# Editing a nanobody against a DUF433 domain-containing protein

The target, a DUF433 domain-containing protein: MTTNRIEINPDVMLGKPVIRGTRLPVELLLRKLSEDATEADLLDAYPRLTRADIQAALAYAADTLAHETIVLQPA

The starting binder, a 121-residue nanobody: EVQLVESGGGVVQPGGSLRLSCAASGFTFDISILSWVRQAPGKGPEWVSYIITNFDYERYADSVKGRFTISRDNSKNTLYLQMNSLRPEDTALYYCAKPEYLPGKLAHFLSSQGTLVTVSS

A model of the two together, with the target as the first chain:
Amino acid sequence: MTTNRIEINPDVMLGKPVIRGTRLPVELLLRKLSEDATEADLLDAYPRLTRADIQAALAYAADTLAHETIVLQPA
Amino acid sequence: EVQLVESGGGVVQPGGSLRLSCAASGFTFDISILSWVRQAPGKGPEWVSYIITNFDYERYADSVKGRFTISRDNSKNTLYLQMNSLRPEDTALYYCAKPEYLPGKLAHFLSSQGTLVTVSS
């Protein structure tokens, strides 16, 4: 079950989305991936993180991006 | 550096099909969010579809669901958008996009010049 893996609580990380049961923000995972981290790198760095947690975080981020104002940035 | 280069746009009649390509380089094609975004004349950008690579997870805007298919070819580091049953309202400049972070912000897409799709009767 991958549902409800992402928690938004105003009292945790100022309401930023985190992986449930941790204080690991979704944005941290995305930043690590932008810095060329692999799935293996993330699992090694954060032992409590699972592959299902990574999938849920990315799906949350992608859905958020799909529903927000998109800013196109030229290369 | 990260580069995303779109191609495959053109002029097509309503009901036609096109396949867009996005050649990607400069990042690990392991786990990524890759998106297609379009901008119609005089309008703001509109999200079309995304894929989460290596997770078999794709999503589509309601306006294109059932007509467009996002896919990838890991061996070529290439993202595709298969567009079927095209309508005049699909006319737009189409961009391939990847999320990029600025400090404290989630929501910026990297984009290049895009590829123009014109659907005209």

The site has two parts. Target helices present nonpolar L30, L33, L58, A59, A61, A62 and L65 among charged residues such as E27, R51 and D63. A target loop carrying I70 then leads into a strand from V71 to P74.

Numbering is sequential along each chain and follows no antibody scheme. Structures and the effects of edits alike are inferred from computer predictions, not measured. Each step edits the binder, beginning from the best design so far.

## F to L at position 55, G to D at position 104

Which way do these edits shift affinity? Downward; affinity likely drops, so the starting design stays.

Binder F55 rests against target R51 and Q55, whereas the smaller leucine reaches only Q55. Position 104 makes no lasting contact in either form. The lost ring may be the cost, though replacing a flexible glycine could also matter.

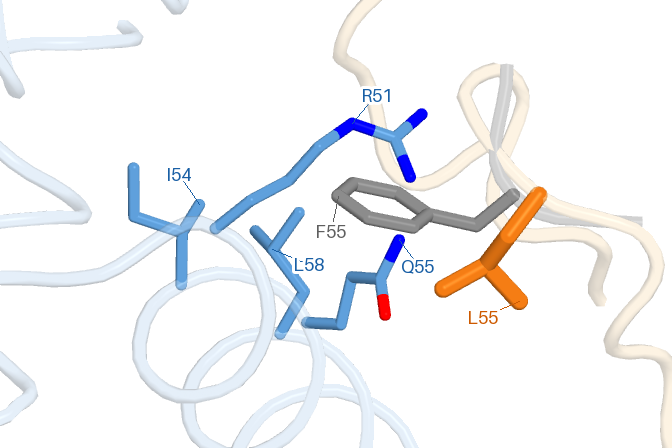
F to L at position 55, with the old side chain gray, the new one orange, and target R51, I54, Q55 and L58 blue. Dashes in these pictures mark polar contacts in a single prediction; the description keeps to bonds found in a majority of the models.

## I to L at position 52, Y to F at position 101

Is this variant predicted to improve on the best design so far? Yes, and both edits carry forward.

Binder L52 keeps the contacts with target L58 and A59. Without its hydroxyl, the ring at 101 moves from target E27 and R31 to L30. That nonpolar pairing may help, as may leucine's different branching.

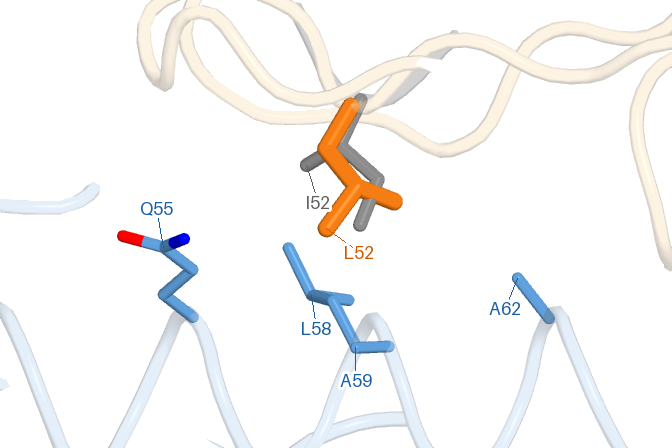
I to L at position 52, beside target L58 and A59.

## T to Y at position 28, Y to I at position 50

What would you expect this pair to do to binding? Probably weaken it, so neither edit stays.

Binder Y28 lies against target T38 but gives up threonine's hydrogen bonds to D36. Binder I50 still touches target A62 but has no hydroxyl to offer D63. Either polar loss could contribute.

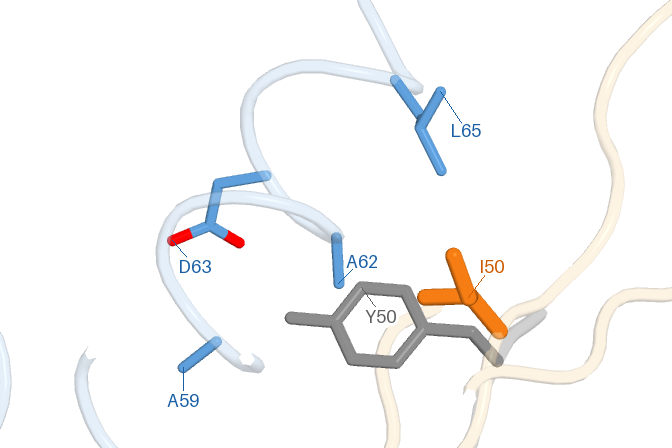
Y to I at position 50, beside target A62 and D63.

## I to P at position 31, I to Y at 33, R to K at 59, P to G at 99

In which direction does affinity move? Sharply downward, by prediction, and the edits are dropped.

Beforehand, binder I31 meets target L33 and E39, binder I33 meets target L58 and A62, and binder P99 meets target L65. Binder R59 only grazes target D63. The variant cannot be placed reliably, so disrupted nonpolar packing is only a plausible cause.

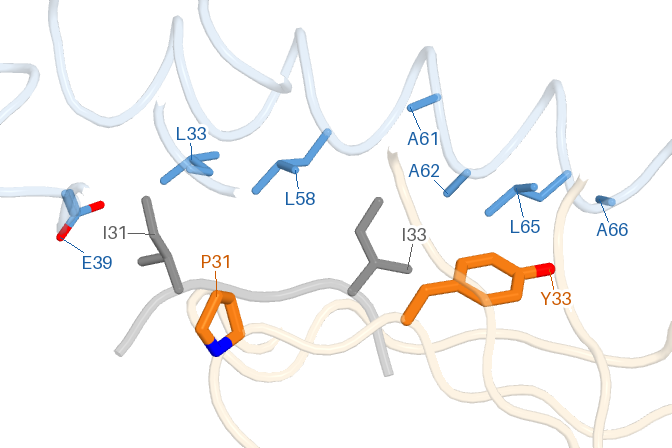
I to P at position 31 and I to Y at 33, with target L33, E39, L58 and A62.

## P to W at position 99, F to V at position 101

Should we expect an improvement here? No, the prediction is a step backward, and the pair is discarded.

Binder W99 keeps target L65 and adds L30, while V101 touches target L30 and R31. Elsewhere, binder T28 loses its hydrogen bonds to target D36. The new contacts may not repay the loss of proline's rigidity or the ring at 101.

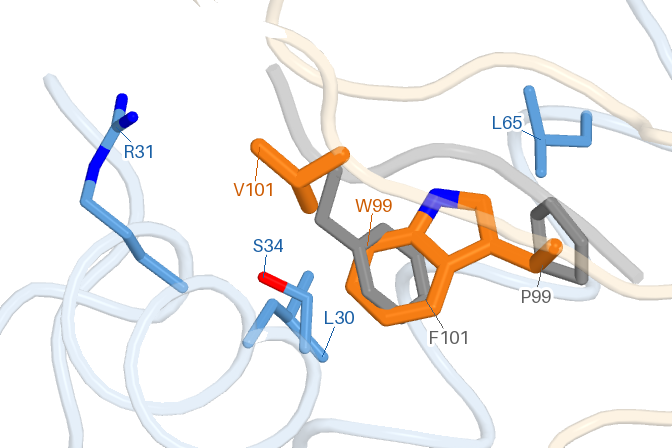
P to W at position 99 and F to V at 101, with target L30, R31 and L65.

## Y to K at position 50, L to I at 52, F to L at 55, Y to T at 57

What, if anything, happens to binding strength? It probably falls a long way, so nothing is kept.

The original four residues cover the target helix from R51 to D63, and the variant has no dependable modelled position. Removing three aromatic rings together may strip away too much packing surface.

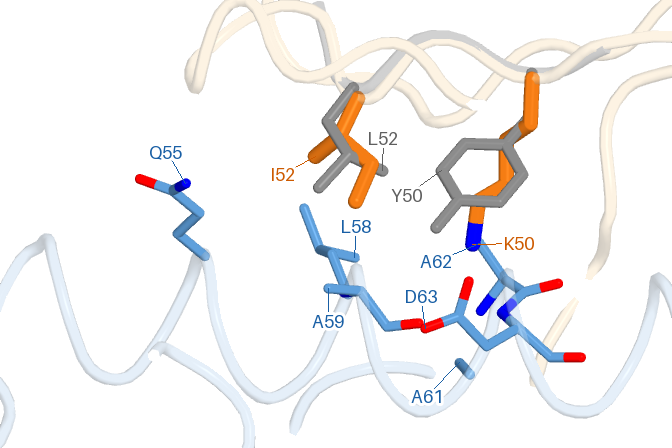
Y to K at position 50 and L to I at 52, overlaid on the earlier pose, with target L58, A62 and D63.

## A to G at position 107, F to V at position 109

Does affinity go up or down? Neither; it is likely about unchanged, and the best design so far stands.

Hydrogen bonds from these positions to target V71 and Q73 persist, as they involve only backbone atoms. Binder V109 keeps target I70 and trades L65 for L72, which may explain the tolerance.

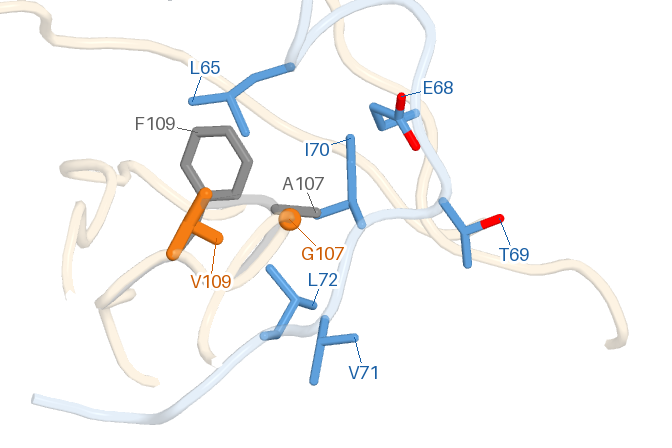
A to G at position 107 and F to V at 109, with target L65, I70, V71 and L72.

## N to A at position 54, L to Q at position 106

Is this pair predicted to beat the best design so far? Yes, it is an improvement, and both edits stay.

Binder A54 preserves the backbone hydrogen bond to target R51, and position 106 gives up a marginal touch on target L65. Elsewhere, binder F101 gains target L65 and F109 gains target L72, but binder T28 and D30 lose hydrogen bonds. These mixed changes offer no clear explanation.

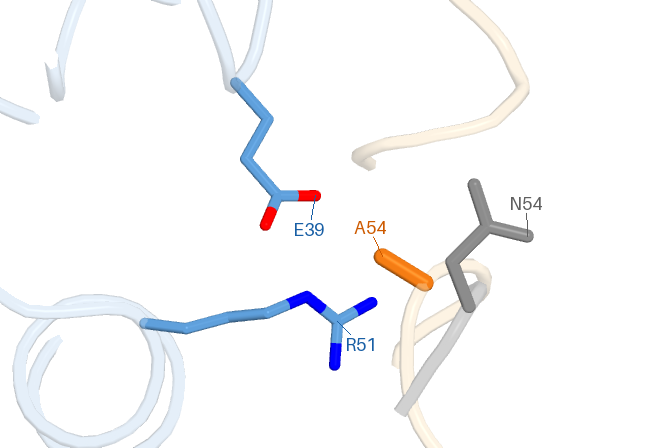
N to A at position 54, beside target E39 and R51.

## Y to V at position 50, F to Y at 101, P to G at 103, Q to L at 106

What would you expect these edits to do to binding? Probably strengthen it, and all four carry forward.

Binder V50 touches target A62 and L65, and binder Y57 takes over the hydrogen bond to target D63. The restored Y101 hydrogen-bonds to the backbone of target A61, while L106 settles against target L65 and E68. Position 103 leaves target R31 and just brushes E27. Better enclosure of L65 may help, but no single edit can take the credit.

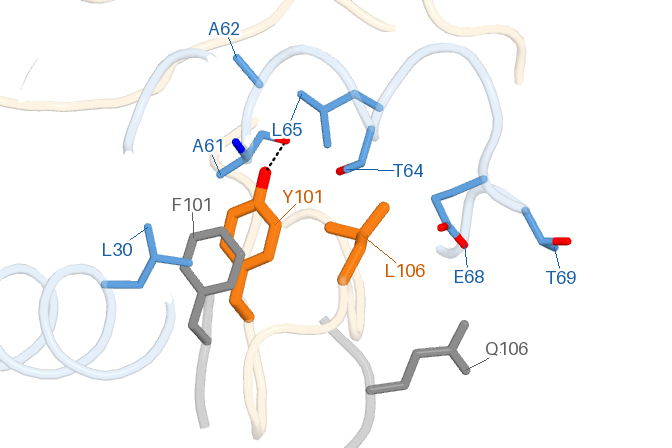
F to Y at position 101 and Q to L at 106, with target L30, A61, L65 and E68.

## Y to L at position 101, G to H at position 104

Which way does affinity shift now? Likely downward, so both edits are set aside.

Binder L101 touches target E27, L30 and R31 but loses the hydrogen bond to A61. Glycine at 104 bonds to target E27 through its backbone, whereas histidine bonds to both K16 and E27. The binder also shifts, suggesting that these new bonds come at the expense of overall fit.

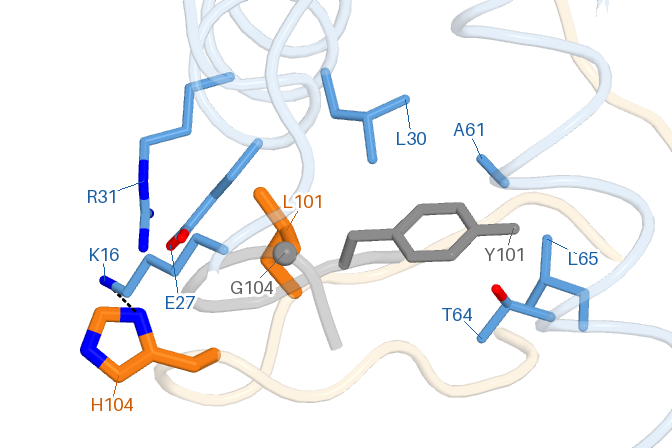
Y to L at position 101 and G to H at 104, with target K16, E27, L30 and A61.

## F to Q at position 55, R to Q at 59, Y to V at 101, H to Y at 108

Does the prediction favor this variant? No, it is a large step backward and is dropped.

Binder Q55 hydrogen-bonds to target Q55 but loses the ring's contacts with R51 and I54, and binder V101 loses target A61. Binder Q59 gains a bond to target D63, while Y108 exchanges its bond to target Q73 for backbone bonds to I70 and L72. The binder moves, and the added bonds apparently cannot offset the losses.

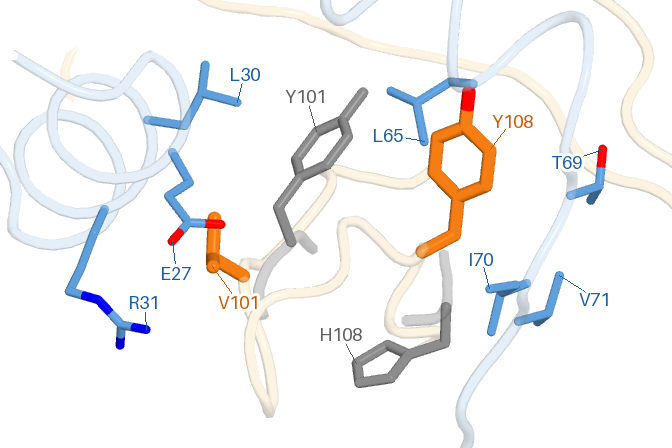
H to Y at position 108 and Y to V at 101, with target L30, L65, T69 and V71.

## F to G at position 55, Y to E at position 57

What is the likely effect on binding? Probably a severe weakening, so neither edit stays.

Binder F55 covers target R51, I54 and Q55, while Y57 touches target M1 and A59 and bonds to D63. Neither replacement holds a contact, and the binder shifts. Glycine has no side chain to pack, and glutamate may be repelled by D63.

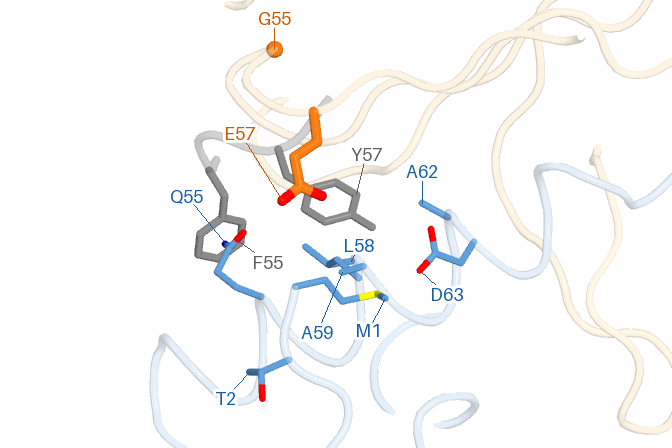
F to G at position 55 and Y to E at 57, with target M1, Q55, A59 and D63.

## V to Y at position 50, H to L at position 108

Where does this pair take affinity? Downward, by prediction, and it is not kept.

Binder Y50 regains its hydrogen bond to target D63, but positions 50 and 47 both lose target L65. Binder L108 packs against target L65 and I70 instead of V71 and Q73, with backbone bonds to T69 and V71. Either rearrangement could be responsible.

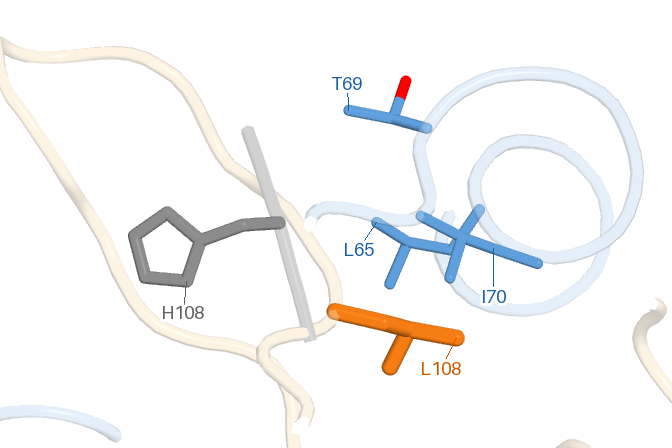
H to L at position 108, with the old binder overlaid on the new pose, beside target L65, T69 and I70.

## F to G at position 109, L to V at position 110

Is this variant a predicted improvement? No, it fares far worse and is discarded.

Binder G109 loses both the packing against target L65 and I70 and the backbone bonds to V71 and Q73. Position 110 moves from target A75 to L72. Since valine at 109 preserved those bonds earlier, a side chain here may help hold the backbone against the strand.

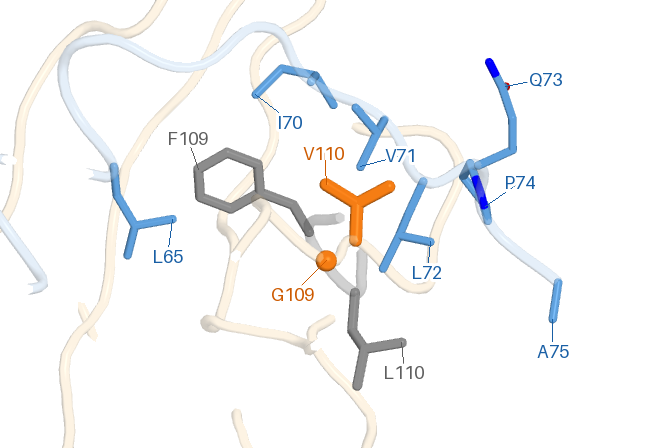
F to G at position 109 and L to V at 110, with target L65 and I70 through A75.

## I to V at position 33, H to S at position 108

What, if anything, should these edits do to binding? Probably weaken it, so the best design so far remains.

Binder V33 still meets target L58 and A62, and S108 still meets target V71 and bonds to Q73. The contacts do not explain this result, though smaller side chains may fit less snugly.

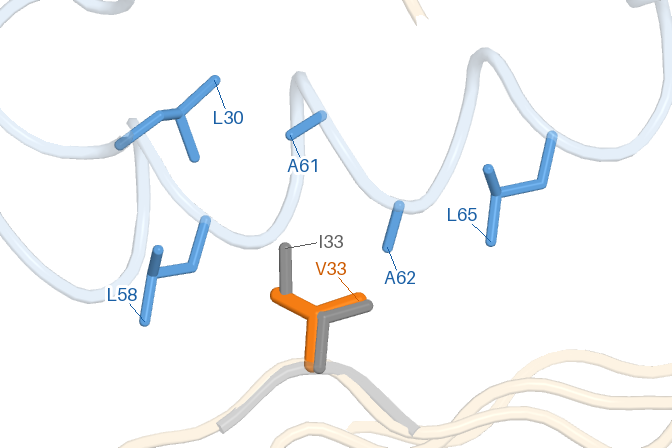
I to V at position 33, beside target L58 and A62.

## Y to V at position 57, Y to I at position 101

Which direction would you predict for affinity? It likely drops steeply, and the edits are left behind.

Each tyrosine combines packing with a hydrogen bond, Y57 to target D63 and Y101 to the backbone of target A61. Valine and isoleucine offer neither ring nor hydroxyl, a plausible cause, although the variant's placement is too uncertain to inspect.

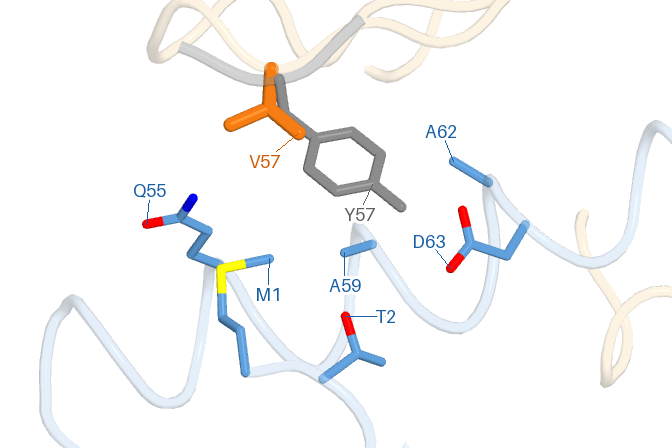
Y to V at position 57, overlaid on the earlier pose, with target M1, A59 and D63.

## S to T at position 35, Y to R at 101, F to Y at 109, L to Y at 110

Is this set expected to improve on the best design so far? No, it is a step backward and is not kept.

Binder R101 loses target L30 and A61 and brings its positive charge near target R31, which may repel it. Binder Y109 keeps the backbone bonds but trades target L65 for L72. Binder Y110 only skims target Q73 and A75, and position 35 loses a faint touch on target L65.

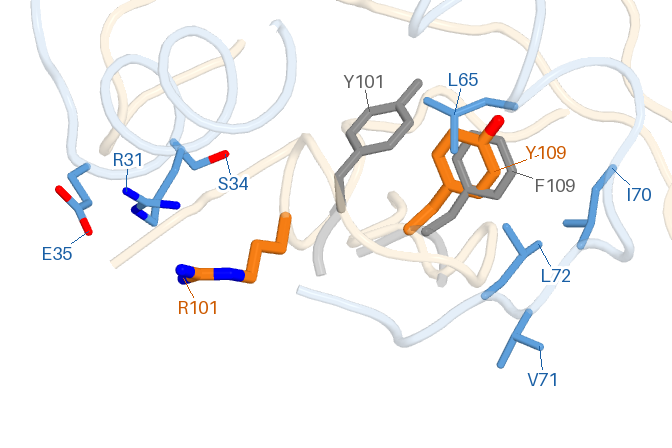
F to Y at position 109 and Y to R at 101, with target R31, L65, I70 and L72.

## What this target wants from a binder

The best design overall: EVQLVESGGGVVQPGGSLRLSCAASGFTFDISILSWVRQAPGKGPEWVSVILTAFDYERYADSVKGRFTISRDNSKNTLYLQMNSLRPEDTALYYCAKPEYLGGKLAHFLSSQGTLVTVSS

It is predicted to bind far better than the start and differs by Y to V at position 50, I to L at 52, N to A at 54 and P to G at 103.

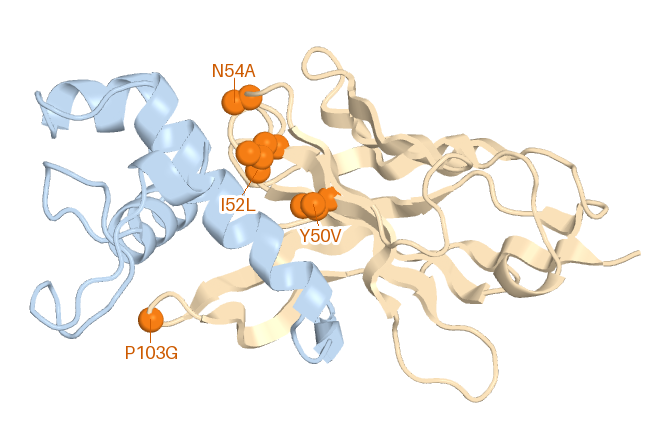
The final complex, with the target pale blue, the binder pale orange and side chains that differ from the start as orange spheres.

On the target helices, the predictions favor nonpolar binder residues I33, V50, L52, P99 and L106 around target L58, A62 and L65. They also favor rings at binder 55, 57 and 101, with the two tyrosines bonding to target D63 and A61. Along the target strand, they favor binder H108 and a nonpolar side chain at 109, phenylalanine or possibly valine, with backbone bonds to target V71 and Q73.

They disfavor removing the helix-facing rings, glycine at 109, negative charge near target D63 and positive charge near target R31. Because the edits come in groups, each of these preferences remains an inference.